Fitting a minibinder to a GFO/IDH/MocA-like oxidoreductase domain

How can a small protein cover a largely helical surface where nonpolar side chains lie among charges and polar backbone groups? That was the problem posed by the target, a GFO/IDH/MocA-like oxidoreductase domain-containing protein from Actinomycetota. All structures and binding outcomes here were computed, and none came from an assay.

The target: MNRAQGHAVFAYNNTDPQNIRNIAELGGGALMDIGCYPINVARMMFDAEPSDVHASIRRHPDFGTDVLTSAILDFDGRHATLTCSTQLEPDQRVHLLGTEGRLLVEIPFNIPPDQPTRILHTAGGTPPTAPRTEVIEVPAANQYRIQGELFSRAIRDGSPVPTPPDDALANMSVIERIFAIGDR

The starting 72-residue minibinder: RKLFLEKEIEVDLDDDIKTLVASIYPEDDDGTTKYVNRTELRDKDDNVIGEYVIESKDYPLILLIFYLRFGP

In silico complex, binder last:
Amino acid sequence: MNRAQGHAVFAYNNTDPQNIRNIAELGGGALMDIGCYPINVARMMFDAEPSDVHASIRRHPDFGTDVLTSAILDFDGRHATLTCSTQLEPDQRVHLLGTEGRLLVEIPFNIPPDQPTRILHTAGGTPPTAPRTEVIEVPAANQYRIQGELFSRAIRDGSPVPTPPDDALANMSVIERIFAIGDR
Amino acid sequence: RKLFLEKEIEVDLDDDIKTLVASIYPEDDDGTTKYVNRTELRDKDDNVIGEYVIESKDYPLILLIFYLRFGP
């Protein structure tokens, strides 16, 4: 899909000054703690690094960490937008919008291990008041066990780990660009 | 040791590997602090039977690697 756009939200509410998520020196803040996942999803979906970045950041007056960060990642005319926060009502979702329909991933980042989850596919060419929506049910899965087993197998077999450090470096580069623009 | 983060994951690989323990901690080396992201494979008796280790002076990078591997 050549014209796909993405929107993502990841938020929770934590005001505890002793929690490392609120301590800047320990890599705290919305973008580092949870905004990294929308960024990673965007880079994965577009199989590219963003060519341009726009951002707005609100920082906690006492902690100095970002409590609300919104960004636009431009992939040569395809956009991914994200909002992450440490001080909003908990929410998460990924919404993919194309010319022929849209997909909504209801719990993209930390699925419950004992319940199925849903992806909603809404077909194009239908009015907003009468959409044709297919529910794709994803069976219950323990994401941490799956990730751990994949990682353990790679270590045992001496093969490349599924999340190599170079990918984390690329993700960190986007994070740094967002901070640089948002701190203007 | 001082653990900044630790996650323990039950796994089941060929009856040999039962637990994966991933952690972040500081390590002082000749007056310089390095941050360690260590993942240990453990058997049913809690013996370490494999490991994967990344070190960096950049704590945000070590934290990001941890989160992208093991989630929030």

The binder met the target with four strands, a helix and nearby loops. Each variant was built on the incumbent, the best design so far, and compared with it. Substituted residues always belong to the binder, and the partners they touch to the target.

We began with L20S and Y67K. Strand residue L20 had rested against G148 and F151, while helix residue Y67 had hydrogen-bonded to D33. Computed binding went up, and this variant became the incumbent. S20 hydrogen-bonded to S152, and K67 formed a salt bridge with D33 and a hydrogen bond to its backbone. The charge pairing may have helped, though neither substitution was tested alone.

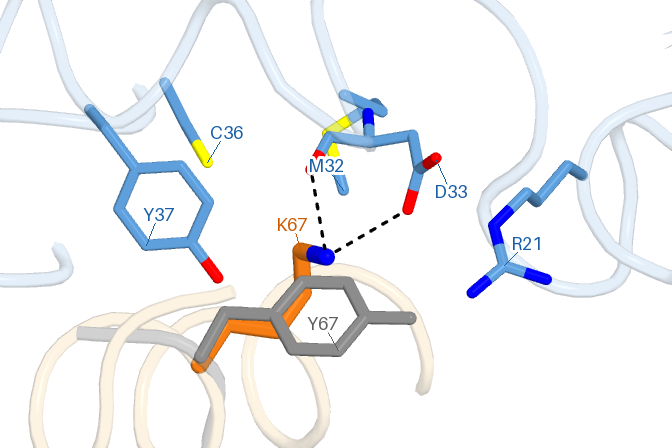
Y67K near target M32, D33 and Y37, with the old side chain gray, the new one orange and target residues blue. In every panel, a dashed line is a polar contact in that particular model; a bond that most other predictions lack is treated as absent in the text.

Next came P60I and L68Y in the helix. P60 had grazed M32 and M172, and L68 had nestled among Y37, N40, A168 and N171. The variant underperformed badly in silico. I60 made firmer contact, and Y68 added a hydrogen bond to the C36 backbone, but binder L64 lost A168 and N171. The larger ring may have displaced its neighbor.

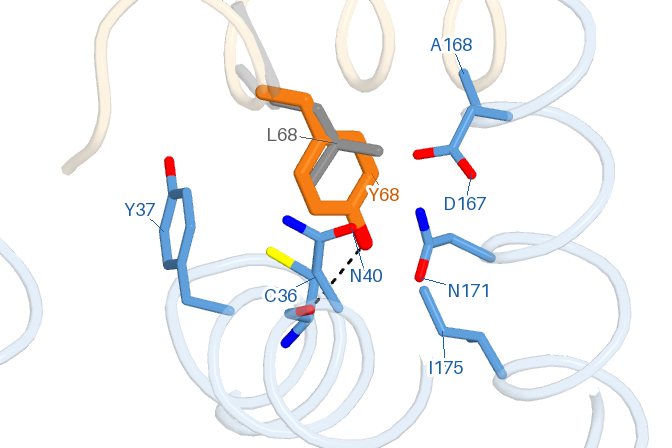
L68Y among target C36, Y37, N40, A168 and N171.

D12Y and I17E changed the strands, where D12 had bonded to E149 through its own backbone and I17 had touched R156. Computed binding was essentially unchanged, and the incumbent stayed. Y12 kept the backbone bond, while E17 found no lasting partner, suggesting that neither original side chain was essential.

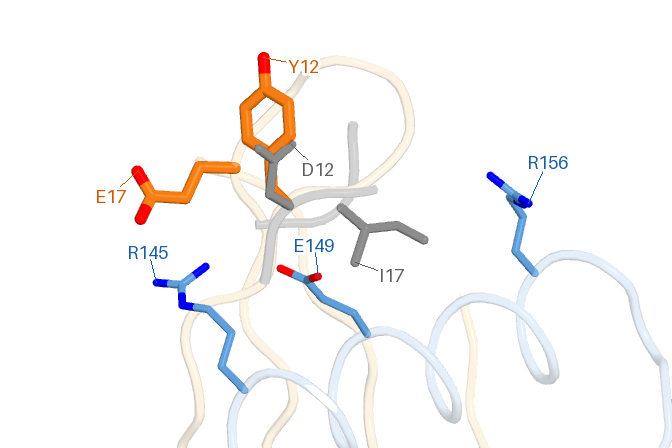
D12Y and I17E with target R145, E149 and R156.

V11I and R69Y altered a strand contact with E149 and a helix contact with F151, respectively. The predicted effect was negative. I11 added G148 and Y69 kept F151, but binder D58 now lay near target E176. Repulsion between those acids may have contributed.

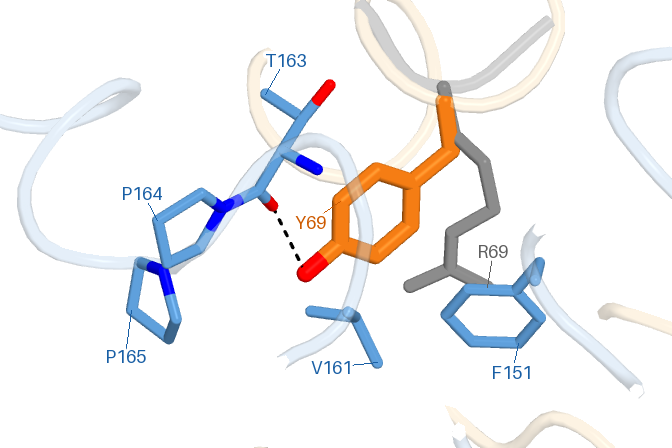
R69Y near target F151, V161 and T163.

In the strands again came K7W and T39L. K7 had lain against Y144, and T39 against F151 and I155. Computed binding went down sharply. Both positions kept their partners and W7 added G148, yet binder F70 lost Y144 and a backbone hydrogen bond to Q143. Extra bulk perhaps shifted the end of the helix.

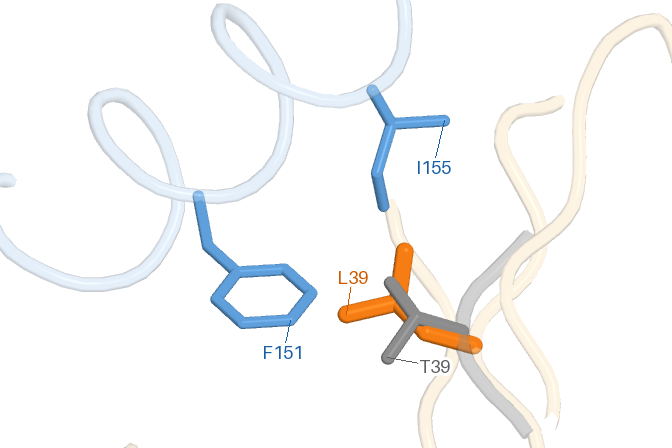
T39L beside target F151 and I155.

Y52E and K67Y replaced a strand tyrosine covering F151, I155 and V161, and the lysine paired with D33. This variant was expected to be a weaker binder. E52 retained only F151, while Y67 spread over M32, D33, C36 and Y37 without a salt bridge. Placing a charge on a nonpolar patch was a plausible cost.

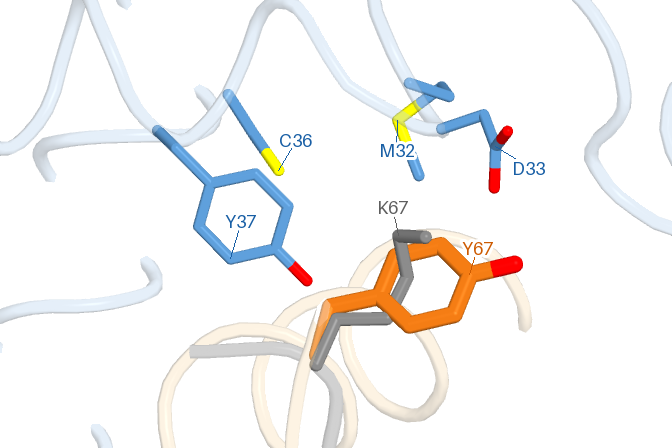
K67Y with target M32, D33, C36 and Y37.

Then came L41Y and L61V. Strand residue L41 had touched S152 and I155, and helix residue L61 had touched A168 and L169. The predicted effect was strongly negative. Y41 reached F151, V61 lost A168, and binder I17 and T39 lost R156 and I155, respectively. Crowding in the sheet, looser helix packing or both could have been responsible.

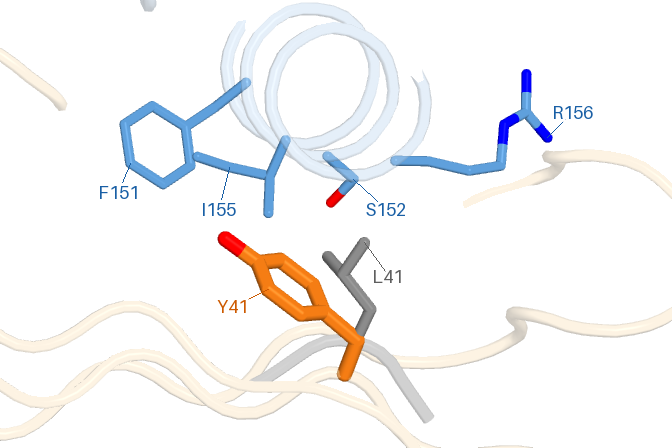
L41Y near target F151, S152, I155 and R156.

K7Y and L63W replaced the lysine against Y144 and a helix leucine that skimmed L26 and G27. The variant underperformed in silico. Y7 only brushed Y144, W63 hardly reached L26, and binder I9 lost Y144. The rings apparently found little surface to bury against.

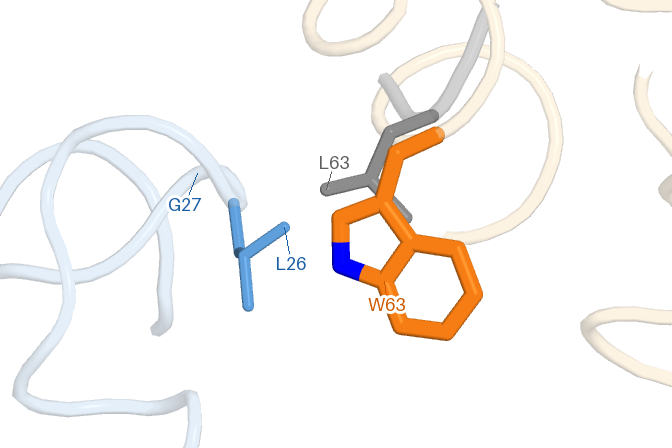
L63W with target L26 and G27.

L63K changed that same leucine, together with P72F. The terminal proline had sat among F10, Y37, F109 and N110, its backbone hydrogen-bonded to Y144. Computed binding fell steeply. K63 bonded to the L26 backbone, while F72 touched Y144 and moved its backbone bond to Y37. Giving up the proline's aromatic pocket was a likely cost.

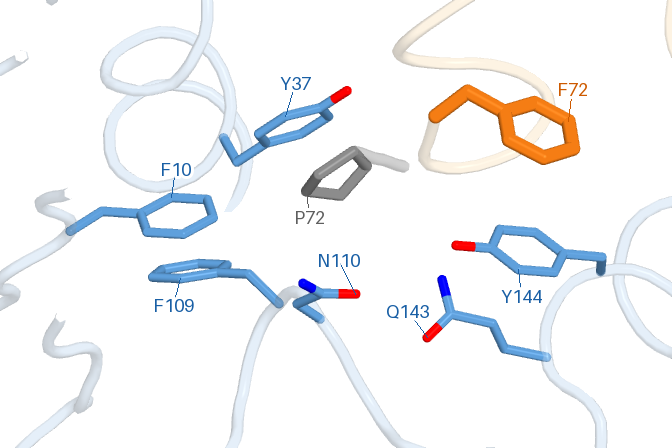
P72F with target F10, Y37, F109, N110 and Y144.

R69Y and P72I paired a change beside F151 with another in that pocket. The expectation was a much weaker binder. Y69 added P162 and T163, including a bond to the T163 backbone, but I72 merely grazed Y37. The lost terminal contacts probably outweighed any gain.

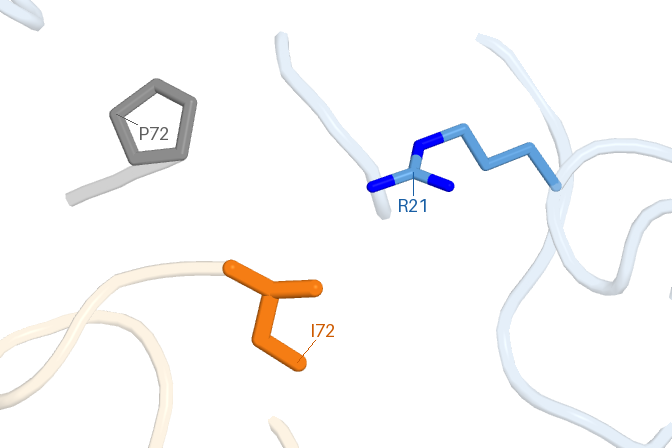
P72I with target R21, the old binder superimposed on the new pose.

K67H and P72F replaced the partner of D33 and, again, the pocket proline. This variant underperformed in silico by a wide margin. H67 lost D33. F72 this time kept much of the pocket and added target Y12 and I34, though it lost F109. Poorer fit, the missing salt bridge or both may have mattered.

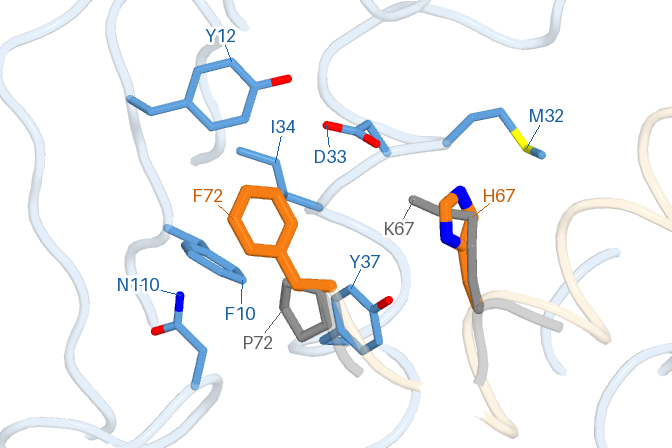
P72F and K67H with target F10, Y12, D33, I34, Y37 and N110.

L41Y returned with P72N, altering the leucine on S152 and I155 and the proline beside F10 and F109. Computed binding went far down. Y41 again reached F151 as binder I17 and T39 lost contacts, and N72 made only a backbone bond to Y37. A polar amide seemed a poor match for the aromatic pocket, though the tyrosine could have shared the blame.

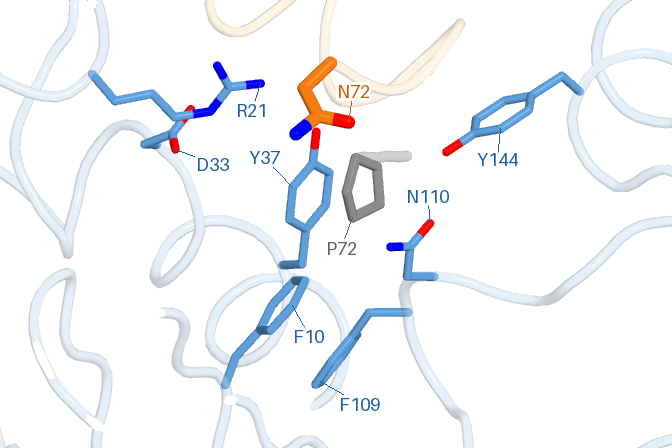
P72N with target F10, Y37, F109, N110 and Y144.

S20L and R69N came next. S20 had hydrogen-bonded to S152, and R69 had leaned on F151. The variant outperformed the incumbent in silico and replaced it. The restored L20 covered G148 and F151, while N69 kept F151 and bonded to the T163 backbone. Binder L68 gained T163, and binder F70 gained F151. A compact residue at 69 may have suited this packing, but the hydrogen bond alone was no explanation, since losing variants had made it too.

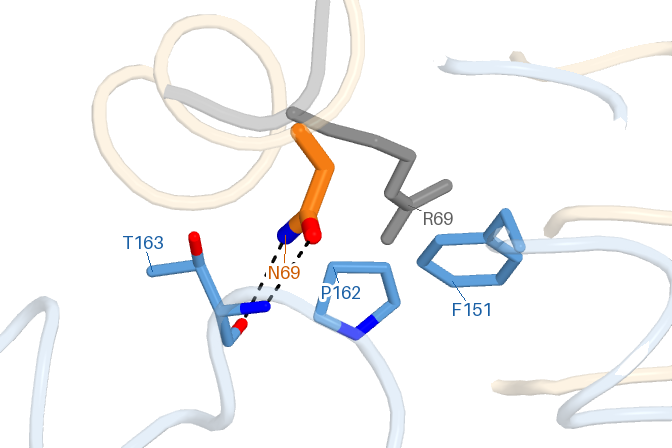
R69N beside target F151, P162 and T163.

L13K and L64I changed a strand leucine against S152 and R153 and a helix leucine among C36, N171, M172 and I175. The predicted effect was large and negative. The binder could not be placed reliably, so there were no contacts to explain it. A lysine near target R153, or a beta-branched residue in the helix, might have been unfavorable.

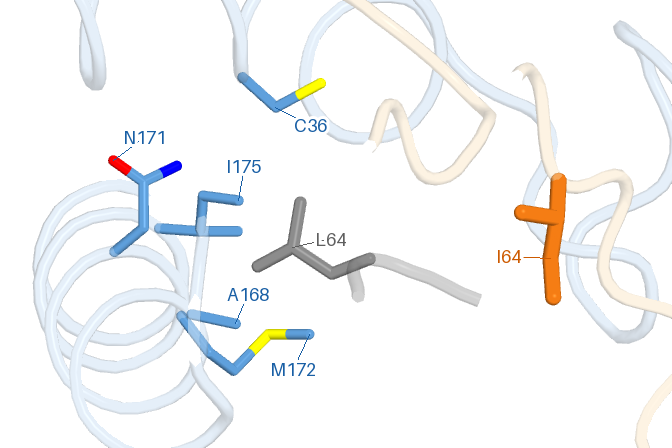
L64I near target C36, N171, M172 and I175, the variant superimposed on the earlier design's pose.

Within the helix, L61F and I65L replaced residues touching A168 and L169, and P165 and A168, respectively. Computed binding held about level, and neither was kept. F61 gained P165 as L65 lost it, so the changes may have offset each other.

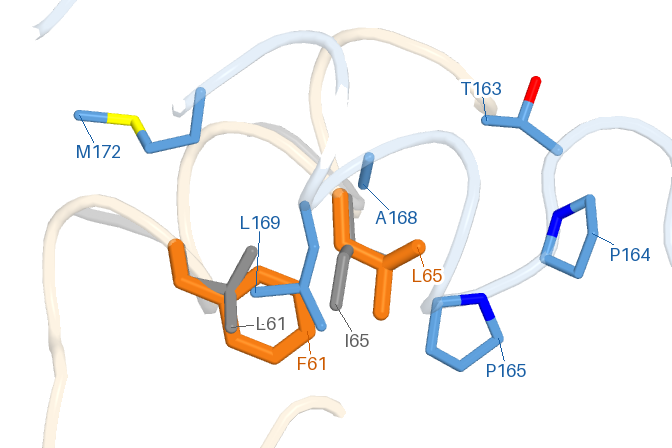
L61F and I65L with target P165, A168 and L169.

P60L and K67Y altered the proline skimming M32 and M172 and the lysine bridging to D33. The predicted effect was roughly neutral, leaving the incumbent in place. L60 settled against M32, and Y67 against M32 and C36. Either nonpolar contact compensated for the salt bridge, or that bridge was worth less than it looked.

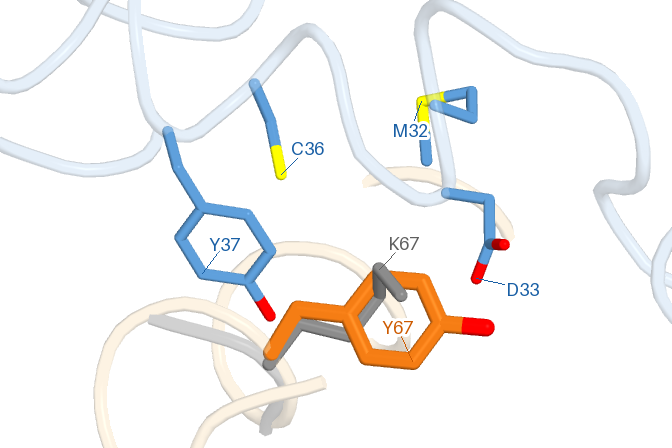
K67Y near target M32, D33, C36 and Y37.

The best design was therefore the one produced by S20L and R69N. With position 20 back to leucine, it differed from the start only by Y67K and R69N. It was expected to be a far stronger binder than the start, and its interface was modelled with confidence.

Its sequence: RKLFLEKEIEVDLDDDIKTLVASIYPEDDDGTTKYVNRTELRDKDDNVIGEYVIESKDYPLILLIFKLNFGP

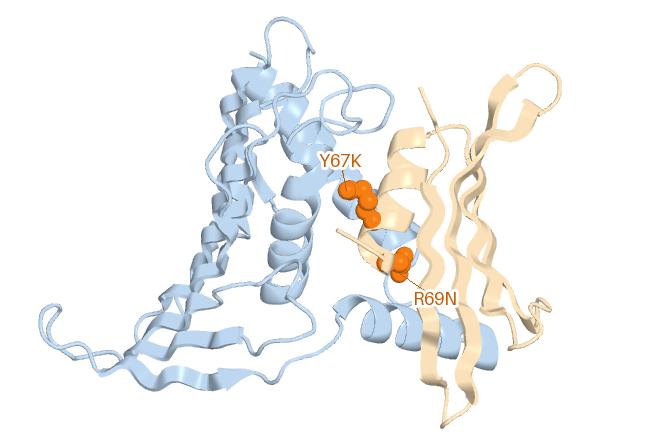
The whole final complex, target pale blue and binder pale orange, with the side chains from Y67K and R69N as orange spheres.

What did this target want? The predictions favored a binder helix with leucines at 64 and 68 filling the surface around target C36, Y37 and N171, ending in a proline at 72 among target F10, Y37 and F109. They favored a nonpolar sheet face, with binder L20, L41 and Y52 over target F151 and I155, and binder L13 against target S152 and R153. The preferred polar residues were a compact asparagine at 69 near the target T163 backbone and a lysine at 67 facing target D33, although tyrosine there was tolerated alongside P60L.

Positions 12, 17, 61 and 65 accepted some change. The predictions disfavored every variant that replaced P72, put more bulk at 7, 39, 41 or 68, or placed an acid at 52 or a tyrosine at 69. Because substitutions came in pairs, each of these preferences remained an inference.